# Mutating a nanobody against a MutT/NUDIX family protein

The target is a MutT/NUDIX family protein.

Target sequence: MTSKNRAALIIIDDSKILLVHRFKNGEEYYVFPGGGIEEGESVEDAATREAKEETGLDVTISKKIWENKNNDRIEYYFLVDKFSGELATEIGGPEQKTQSADNVYRLEWVVIDKIKDLKLLPEEIKLKLLKNYQSGSLV

Starting nanobody, numbered sequentially: QVQLVESGGGLVQSGDSLRLSCTASGRTSDIALMGWYRQAPGKRRELVADISSNGNTDYADSVKGRFTISRDNTKDTVYLQMNSLKPEDTAVYYCNAVTRAQIDFYWGKGTQVTVSS

Folding the sequences together gives this model.
Amino acid sequence: MTSKNRAALIIIDDSKILLVHRFKNGEEYYVFPGGGIEEGESVEDAATREAKEETGLDVTISKKIWENKNNDRIEYYFLVDKFSGELATEIGGPEQKTQSADNVYRLEWVVIDKIKDLKLLPEEIKLKLLKNYQSGSLV
Amino acid sequence: QVQLVESGGGLVQSGDSLRLSCTASGRTSDIALMGWYRQAPGKRRELVADISSNGNTDYADSVKGRFTISRDNTKDTVYLQMNSLKPEDTAVYYCNAVTRAQIDFYWGKGTQVTVSS
């Protein structure tokens, strides 16, 4: 399988992280906001663009903190330093057009201490988030 | 139910190399992440590097290009190769592991690395 590499965002405010809560084909799970890196686009520019597209927020990237190799693609995770703007009430672009009772996306602020009880994908990044938050290495 | 033992620390001069080892014992099949943190006197503990069971690695910016984390799954051992050491790398280095089935965090007792100028 070949797919675009992905840029995703770690957006934290006051002990909560911004996640995408998804209901798809009877399955409930969470993912990090983000999306595909376009041809000719830097990974940092993709992260900033995807933050705006997926969440409505204007973000300042602190650093790329994690990479996750998943099949044929690399997923890059960016820690956000600052953000501004209003959180989108609906996810825009192609994902909004596919929403139905069987395929729903919602943005949610989730208390980080509670994510260990959630199906947050990818699991490796969930574990890194929890480990580094618990150790004080994240913020 | 996981024990971590570090080795390989010591006193070296600036520019030297060291290799740290961390061997896990106990219920090691449940380990999803292993890695290294360090803490210098009067400073907060910071991540140095980690490696997942899938081989994905992450590094602190301060060590990229100088340090390499690797793993030998047949021995449940993780290594940190530290090249071009600087006095700023002086710290106690702690091995850490995270388990998957019940998310728990395990720490070794630490090994001292001292880099003199």

Every structure and outcome here is a computational prediction, not a laboratory measurement.

## Trial 1: Ser52→Phe and Ile103→Val

Binder Ser52 in CDR2 grazes target Glu124, while CDR3's Ile103 rests against target Lys116, Leu127 and Leu130. Think of this pair as a predicted downgrade to binding. The variant has no reliable placement. Phenylalanine may crowd the target helix, or valine may underfill a greasy patch. The starting design remains the parent.

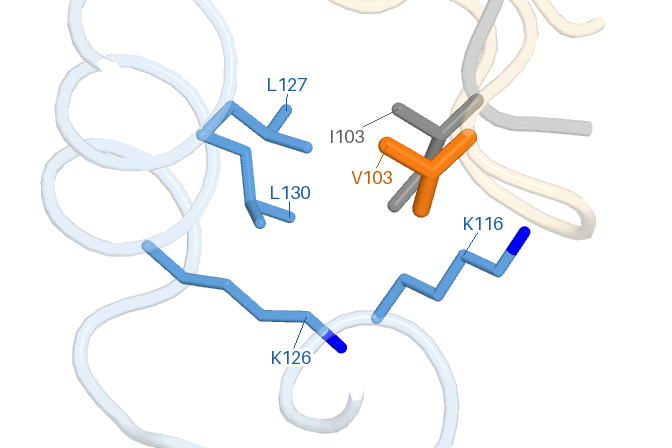
Ile103→Val near target Lys116, Leu127 and Leu130, with the old side chain gray, the new one orange and target residues blue. Here and below, any dashes link polar atoms that lie close in one sampled model; the text goes by what most predictions agree on, which may be fewer bonds.

## Trial 2: Leu33→Ile and Asn54→Ser

Binder Leu33 in CDR1 lies against target Leu127 and Lys128, and CDR2's Asn54 brushes target Glu124. With both mutations in place, the model suggests better binding. Ile33 also reaches target Lys131, Ser54 hydrogen-bonds to Glu124, and binder Tyr37 gains a hydrogen bond to Lys131. Isoleucine's branching and serine's short hydroxyl may each fit the helix better. This variant becomes the parent.

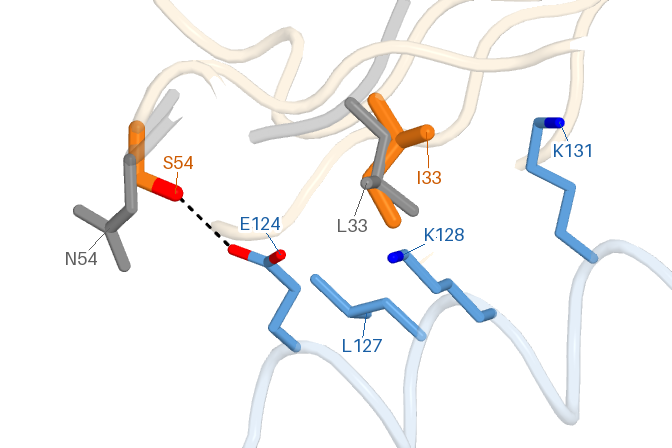
Leu33→Ile and Asn54→Ser with target Glu124, Leu127, Lys128 and Lys131.

## Trial 3: Asp58→Tyr and Asn96→Tyr

Binder Asp58 in CDR2 touches target Trp66 and forms a salt bridge with target Lys128; CDR3's Asn96 contacts target Lys131. Relative to the parent, the tyrosines greatly weaken the predicted association. No dependable complex emerges, perhaps because of the lost charge pair or the added bulk. The parent stays.

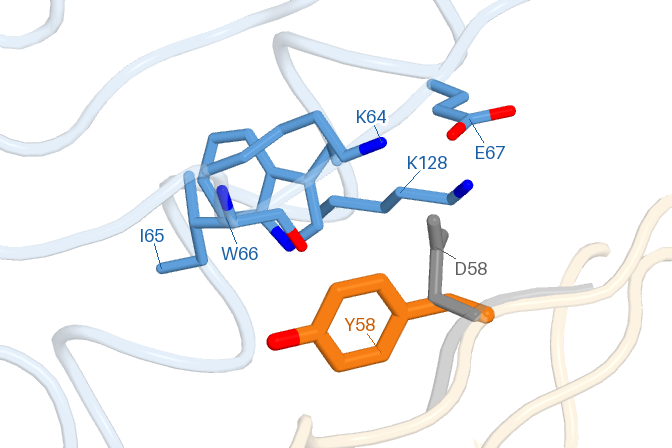
Asp58→Tyr overlaid on the parent's pose, near target Trp66 and Lys128.

## Trial 4: Ser52→Tyr and Asp58→Asn

Binder Ser52 now hydrogen-bonds to target Glu124, and Asp58 pairs with target Lys128. The combination is a large loss for computed binding, and docking becomes uncertain. Asparagine keeps aspartate's shape but cannot form a salt bridge, while tyrosine may be too big at 52. Neither is kept.

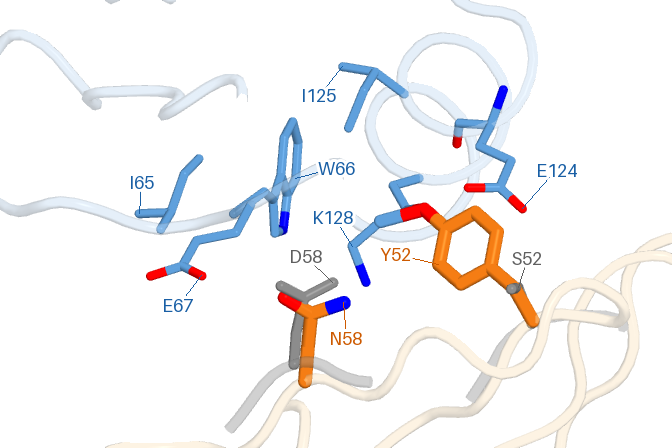
Asp58→Asn and Ser52→Tyr with target Trp66, Glu124 and Lys128.

## Trial 5: Ile33→Arg and Gly35→Glu

In CDR1, binder Ile33 sits against target Leu127, Lys128 and Lys131, and Gly35 skims that last lysine. Swapping in these charged residues is expected to leave a much weaker binder. The model cannot settle on an arrangement. Arginine may be repelled by the lysines, and glutamate may lack room where glycine fits. The parent stands.

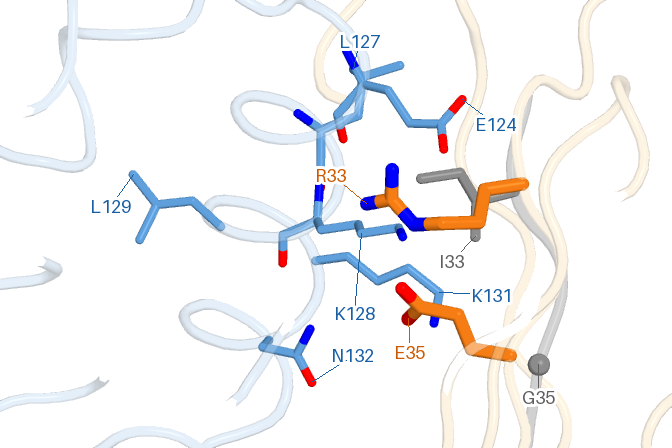
Ile33→Arg and Gly35→Glu overlaid on the parent's pose, near target Leu127, Lys128 and Lys131.

## Trial 6: Ala32→Ile and Ser52→Tyr

Binder Ala32 in CDR1 lightly touches target Leu127, and Ser52 bonds to target Glu124. The predicted verdict is a severely impaired binder, with no trustworthy geometry. Another setback involving a ring at 52 suggests limited space there, although Ile32 may contribute. Both are dropped.

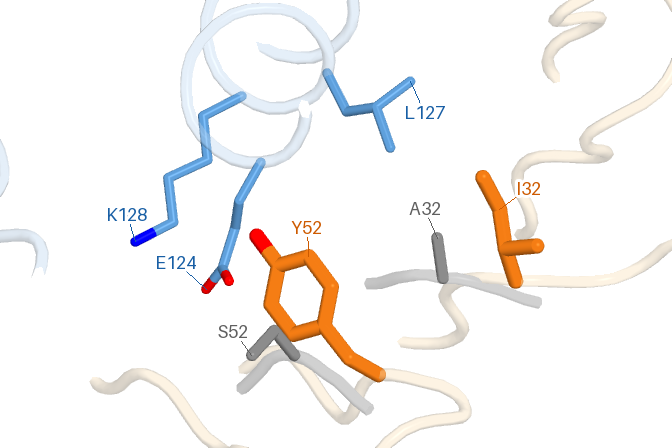
Ser52→Tyr and Ala32→Ile with target Glu124, Leu127 and Lys128.

## Trial 7: Ser52→Ala and Ala101→Arg

Binder Ser52 offers its hydroxyl to target Glu124, whereas CDR3's Ala101 makes no lasting contact. Think of these mutations as a modelled upgrade to binding. Ala52 still touches Glu124, Arg101 finds no steady partner, and the backbone of binder Ile103 gains a hydrogen bond to target Lys116. Small size may matter more than the hydroxyl at 52, or Arg101 may act indirectly. Both enter the parent.

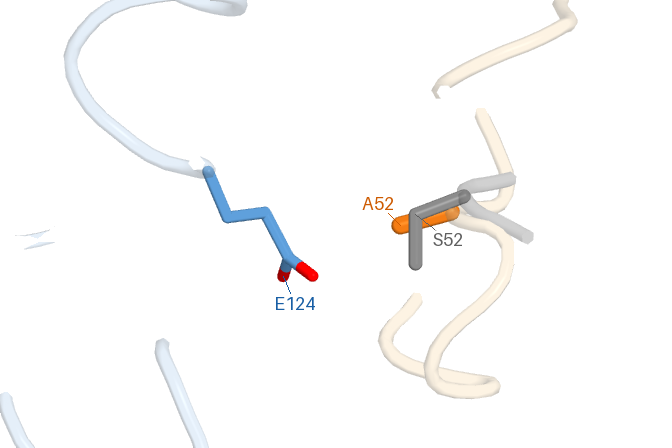
Ser52→Ala beside target Glu124.

## Trial 8: Val98→Tyr and Arg100→Ile

In CDR3, binder Val98 nestles against target Leu127 and Lys131, while Arg100 only grazes target Glu123 and Leu127. With this pair in place, the nanobody is predicted to bind far worse. Its position is unresolved. Tyrosine may overfill the valine's space, and isoleucine removes a positive charge near an acidic residue. The parent is unchanged.

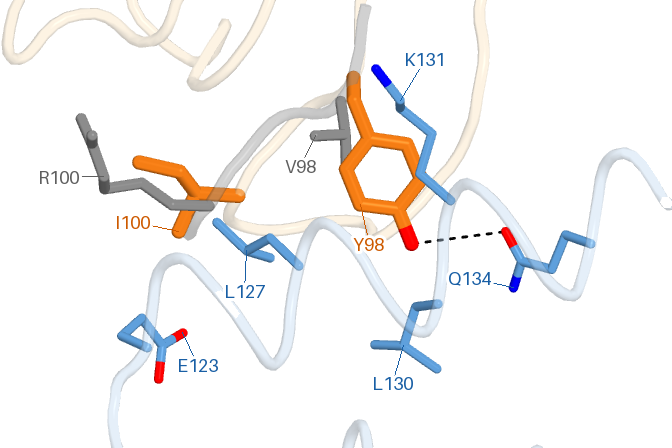
Val98→Tyr and Arg100→Ile with target Glu123, Leu127 and Lys131.

## Trial 9: Ser53→Asp and Thr57→Ile

Neither binder Ser53 nor Thr57, both in CDR2, has a steady target contact. Relative to the parent, the mutations strengthen the computed association. Ile57 stays clear of the target, and Asp53 sits near the like-charged target Glu124, so their own contacts do not explain the result. Binder Arg100 forms a salt bridge with target Glu123, possibly through an indirect shift. This is the new parent.

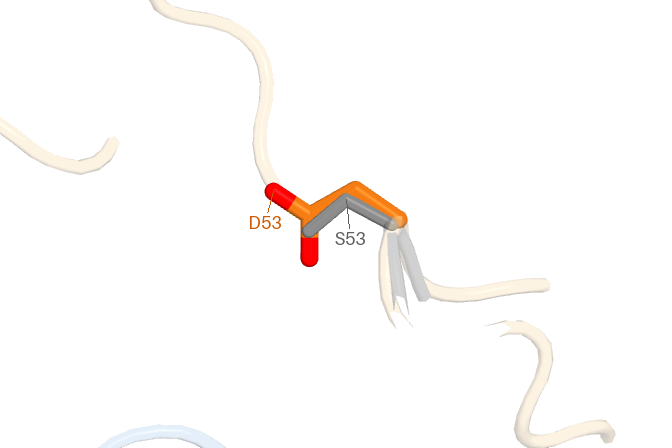
Ser53→Asp, with no target residue close enough to be drawn.

## Trial 10: Ile33→Ser and Val98→Phe

Binder Ile33 and Val98 both lean on target Leu127 and Lys131, with Ile33 also meeting target Lys128. Changing them is a major loss for predicted binding, leaving no credible docking. Serine gives up nonpolar surface and phenylalanine adds bulk; either could spoil a snug fit. The parent is retained.

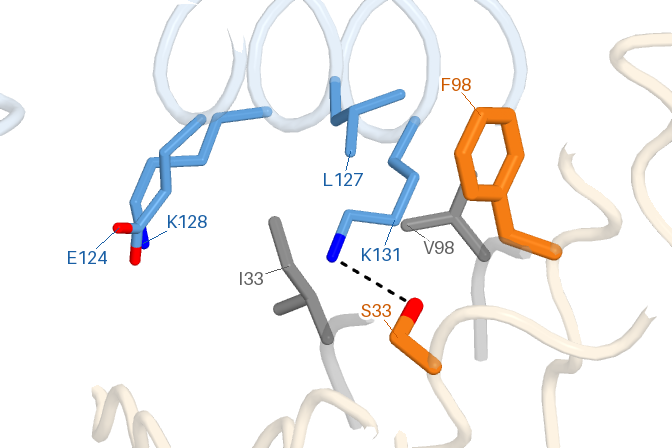
Val98→Phe and Ile33→Ser with target Leu127, Lys128 and Lys131.

## Trial 11: Asn56→Phe and Ile103→Arg

Binder Asn56 in CDR2 hydrogen-bonds to target Asn68, Glu124 and the Lys69 backbone. Binder Ile103 covers target Lys116, Leu127 and Leu130. Swapping in the pair yields a far weaker binder in the model, with an uncertain orientation. Phenylalanine cannot make those hydrogen bonds, and arginine probably suits the leucines and lysine poorly. Neither carries forward.

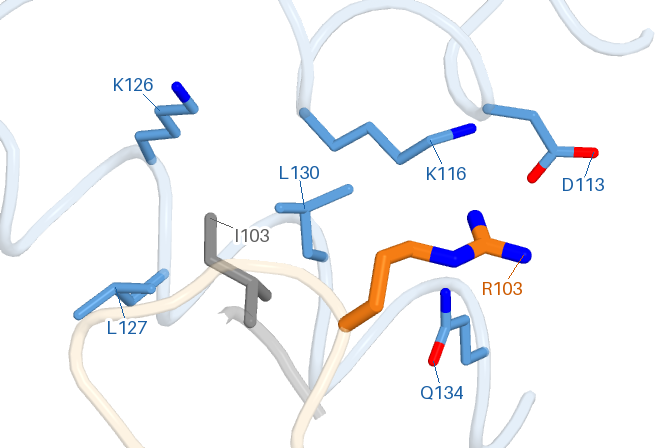
Ile103→Arg near target Lys116, Leu127 and Leu130.

## Trial 12: Ala32→Val and Asn96→Tyr

Binder Ala32 brushes target Leu127, and Asn96 hydrogen-bonds to target Lys131. The computed verdict is a heavily impaired binder that finds no definite placement. As in trial 3, Tyr96 may crowd Lys131, though it is never tested alone. The parent stays.

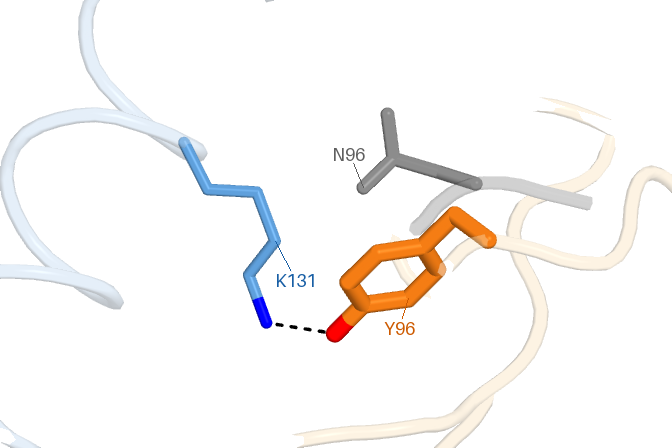
Asn96→Tyr beside target Lys131.

## Trial 13: Ser54→Lys and Thr99→Ile

Binder Ser54 hydrogen-bonds to target Glu124, and CDR3's Thr99 skims target Leu127. Think of the pair as a steep downgrade to predicted binding. Despite its opposite charge, Lys54 only grazes Glu124, and Ile99 has no steady contact. Target Lys131 gains contact with binder Asp50 but loses its packing with binder Tyr37 and its hydrogen bond to binder Asn96. The interface seems to shift, perhaps because lysine is too long. Both are discarded.

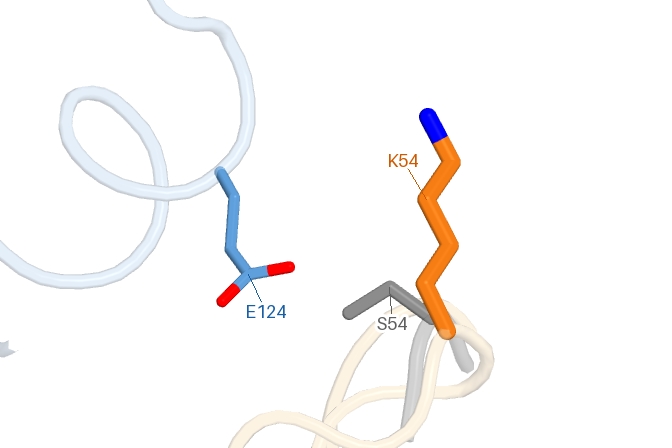
Ser54→Lys beside target Glu124.

## Trial 14: Ala32→Ile and Thr99→Ile

Binder Ala32 and Thr99 each touch target Leu127 only lightly. With isoleucine at both, the nanobody is expected to bind much worse. No convincing complex forms. Extra nonpolar bulk here may disturb the loops, but the contacts leave the cause open. The parent stands.

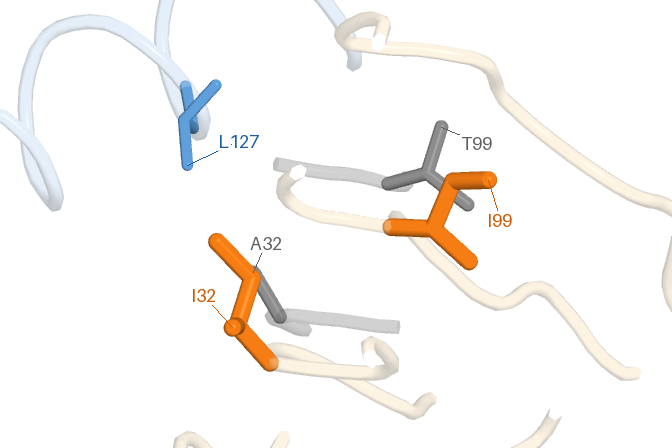
Ala32→Ile and Thr99→Ile around target Leu127.

## Trial 15: Ala52→His and Phe105→Ser

Binder Ala52 touches target Glu124, while CDR3's Phe105 spreads across target Lys116, Leu130, Lys131 and Gln134. Relative to the parent, these mutations sharply weaken the modelled association, and the binding mode is unclear. Serine probably leaves that broad patch uncovered, and histidine again puts a ring at 52. Neither is kept.

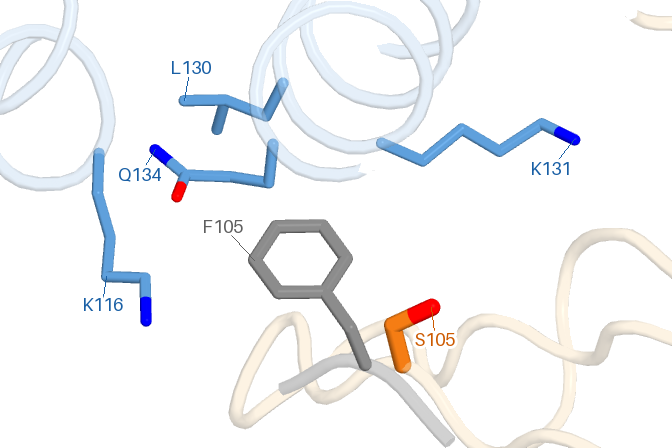
Phe105→Ser near target Lys116, Leu130, Lys131 and Gln134.

## Trial 16: Ala32→Ile and Arg100→His

Binder Ala32 grazes target Leu127, and Arg100 forms a salt bridge with target Glu123. The pair is a large predicted loss for binding. Ile32 now presses against Leu127, but binder Ile33 loses that contact, and binder Tyr37 no longer rests on target Lys131. His100 merely brushes Leu127. Ile32 may displace its neighbour, while the shorter, mostly neutral histidine forfeits the salt bridge. The parent is unchanged.

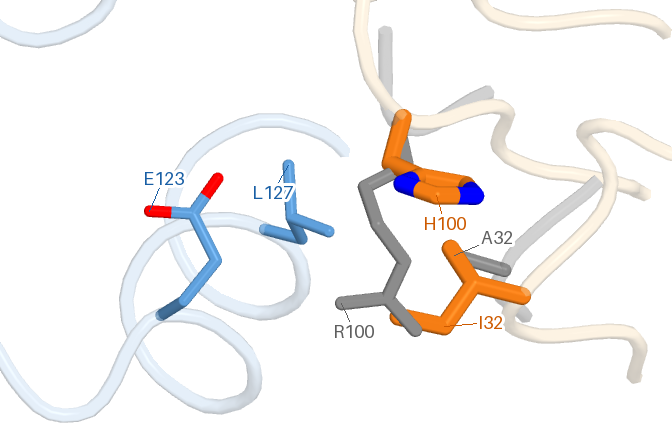
Arg100→His and Ala32→Ile with target Glu123 and Leu127.

## Trial 17: Ile33→Lys and Ile103→Asp

Binder Ile33 and Ile103 share target Leu127, with the former also meeting target Lys128 and Lys131, and the latter target Lys116 and Leu130. Swapping in the charges should, by prediction, leave a much weaker binder. The model gives no dependable structure, plausibly because burying charge against leucines is costly. Both are dropped.

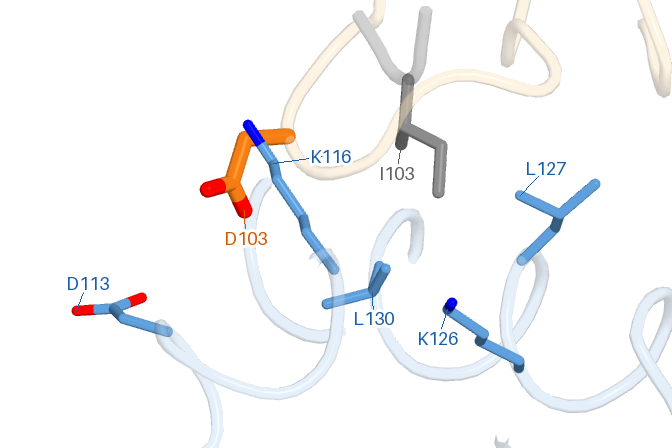
Ile103→Asp overlaid on the parent's pose, near target Lys116, Leu127 and Leu130.

## The final design

The best design comes from trial 9 and carries Leu33→Ile, Ser52→Ala, Ser53→Asp, Asn54→Ser, Thr57→Ile and Ala101→Arg. It is predicted to bind far better than the start, with a confidently modelled interface.

Final sequence: QVQLVESGGGLVQSGDSLRLSCTASGRTSDIAIMGWYRQAPGKRRELVADIADSGNIDYADSVKGRFTISRDNTKDTVYLQMNSLKPEDTAVYYCNAVTRRQIDFYWGKGTQVTVSS

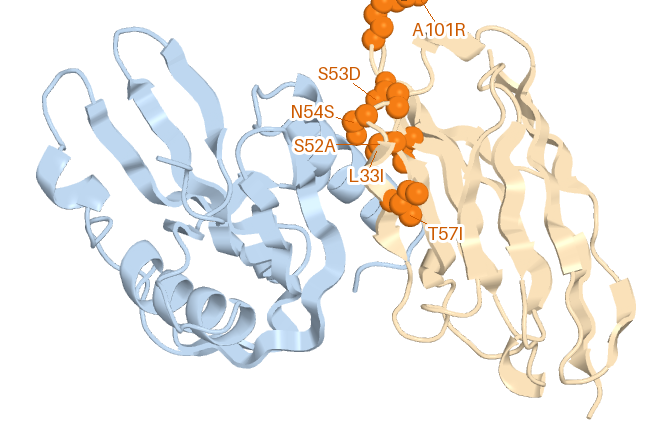
The final complex, with the target pale blue, the binder pale orange and side chains that differ from the start as orange spheres.

## What this target wants

Mutations come in pairs throughout, so single-position preferences are inferences. The predictions favor nonpolar cover for the helical surface around target Leu127, Leu130 and Lys131: compact, branched binder residues at Ile33, Val98 and Ile103, and a broad ring at Phe105.

Around that patch, they favor matched charges, pairing binder Asp50 with target Lys131, binder Asp58 with target Lys128, and binder Arg100 with target Glu123. Binder Ala52 and Ser54 suit target Glu124, apparently by being small. Binder Asn56 and Asn96 supply hydrogen bonds, to the target's strand and to Lys131 respectively. In the framework, binder Tyr37 bonds to target Lys131 and Asn132, while binder Arg44 and Trp107 meet the target's C-terminal end.

The predictions argue against rings at binder positions 52, 56, 96 and 98, charges at 33 and 103, larger residues at 32, lysine at 54, and isoleucine at 99. They also favor avoiding the loss of Asp58, Arg100 or Phe105.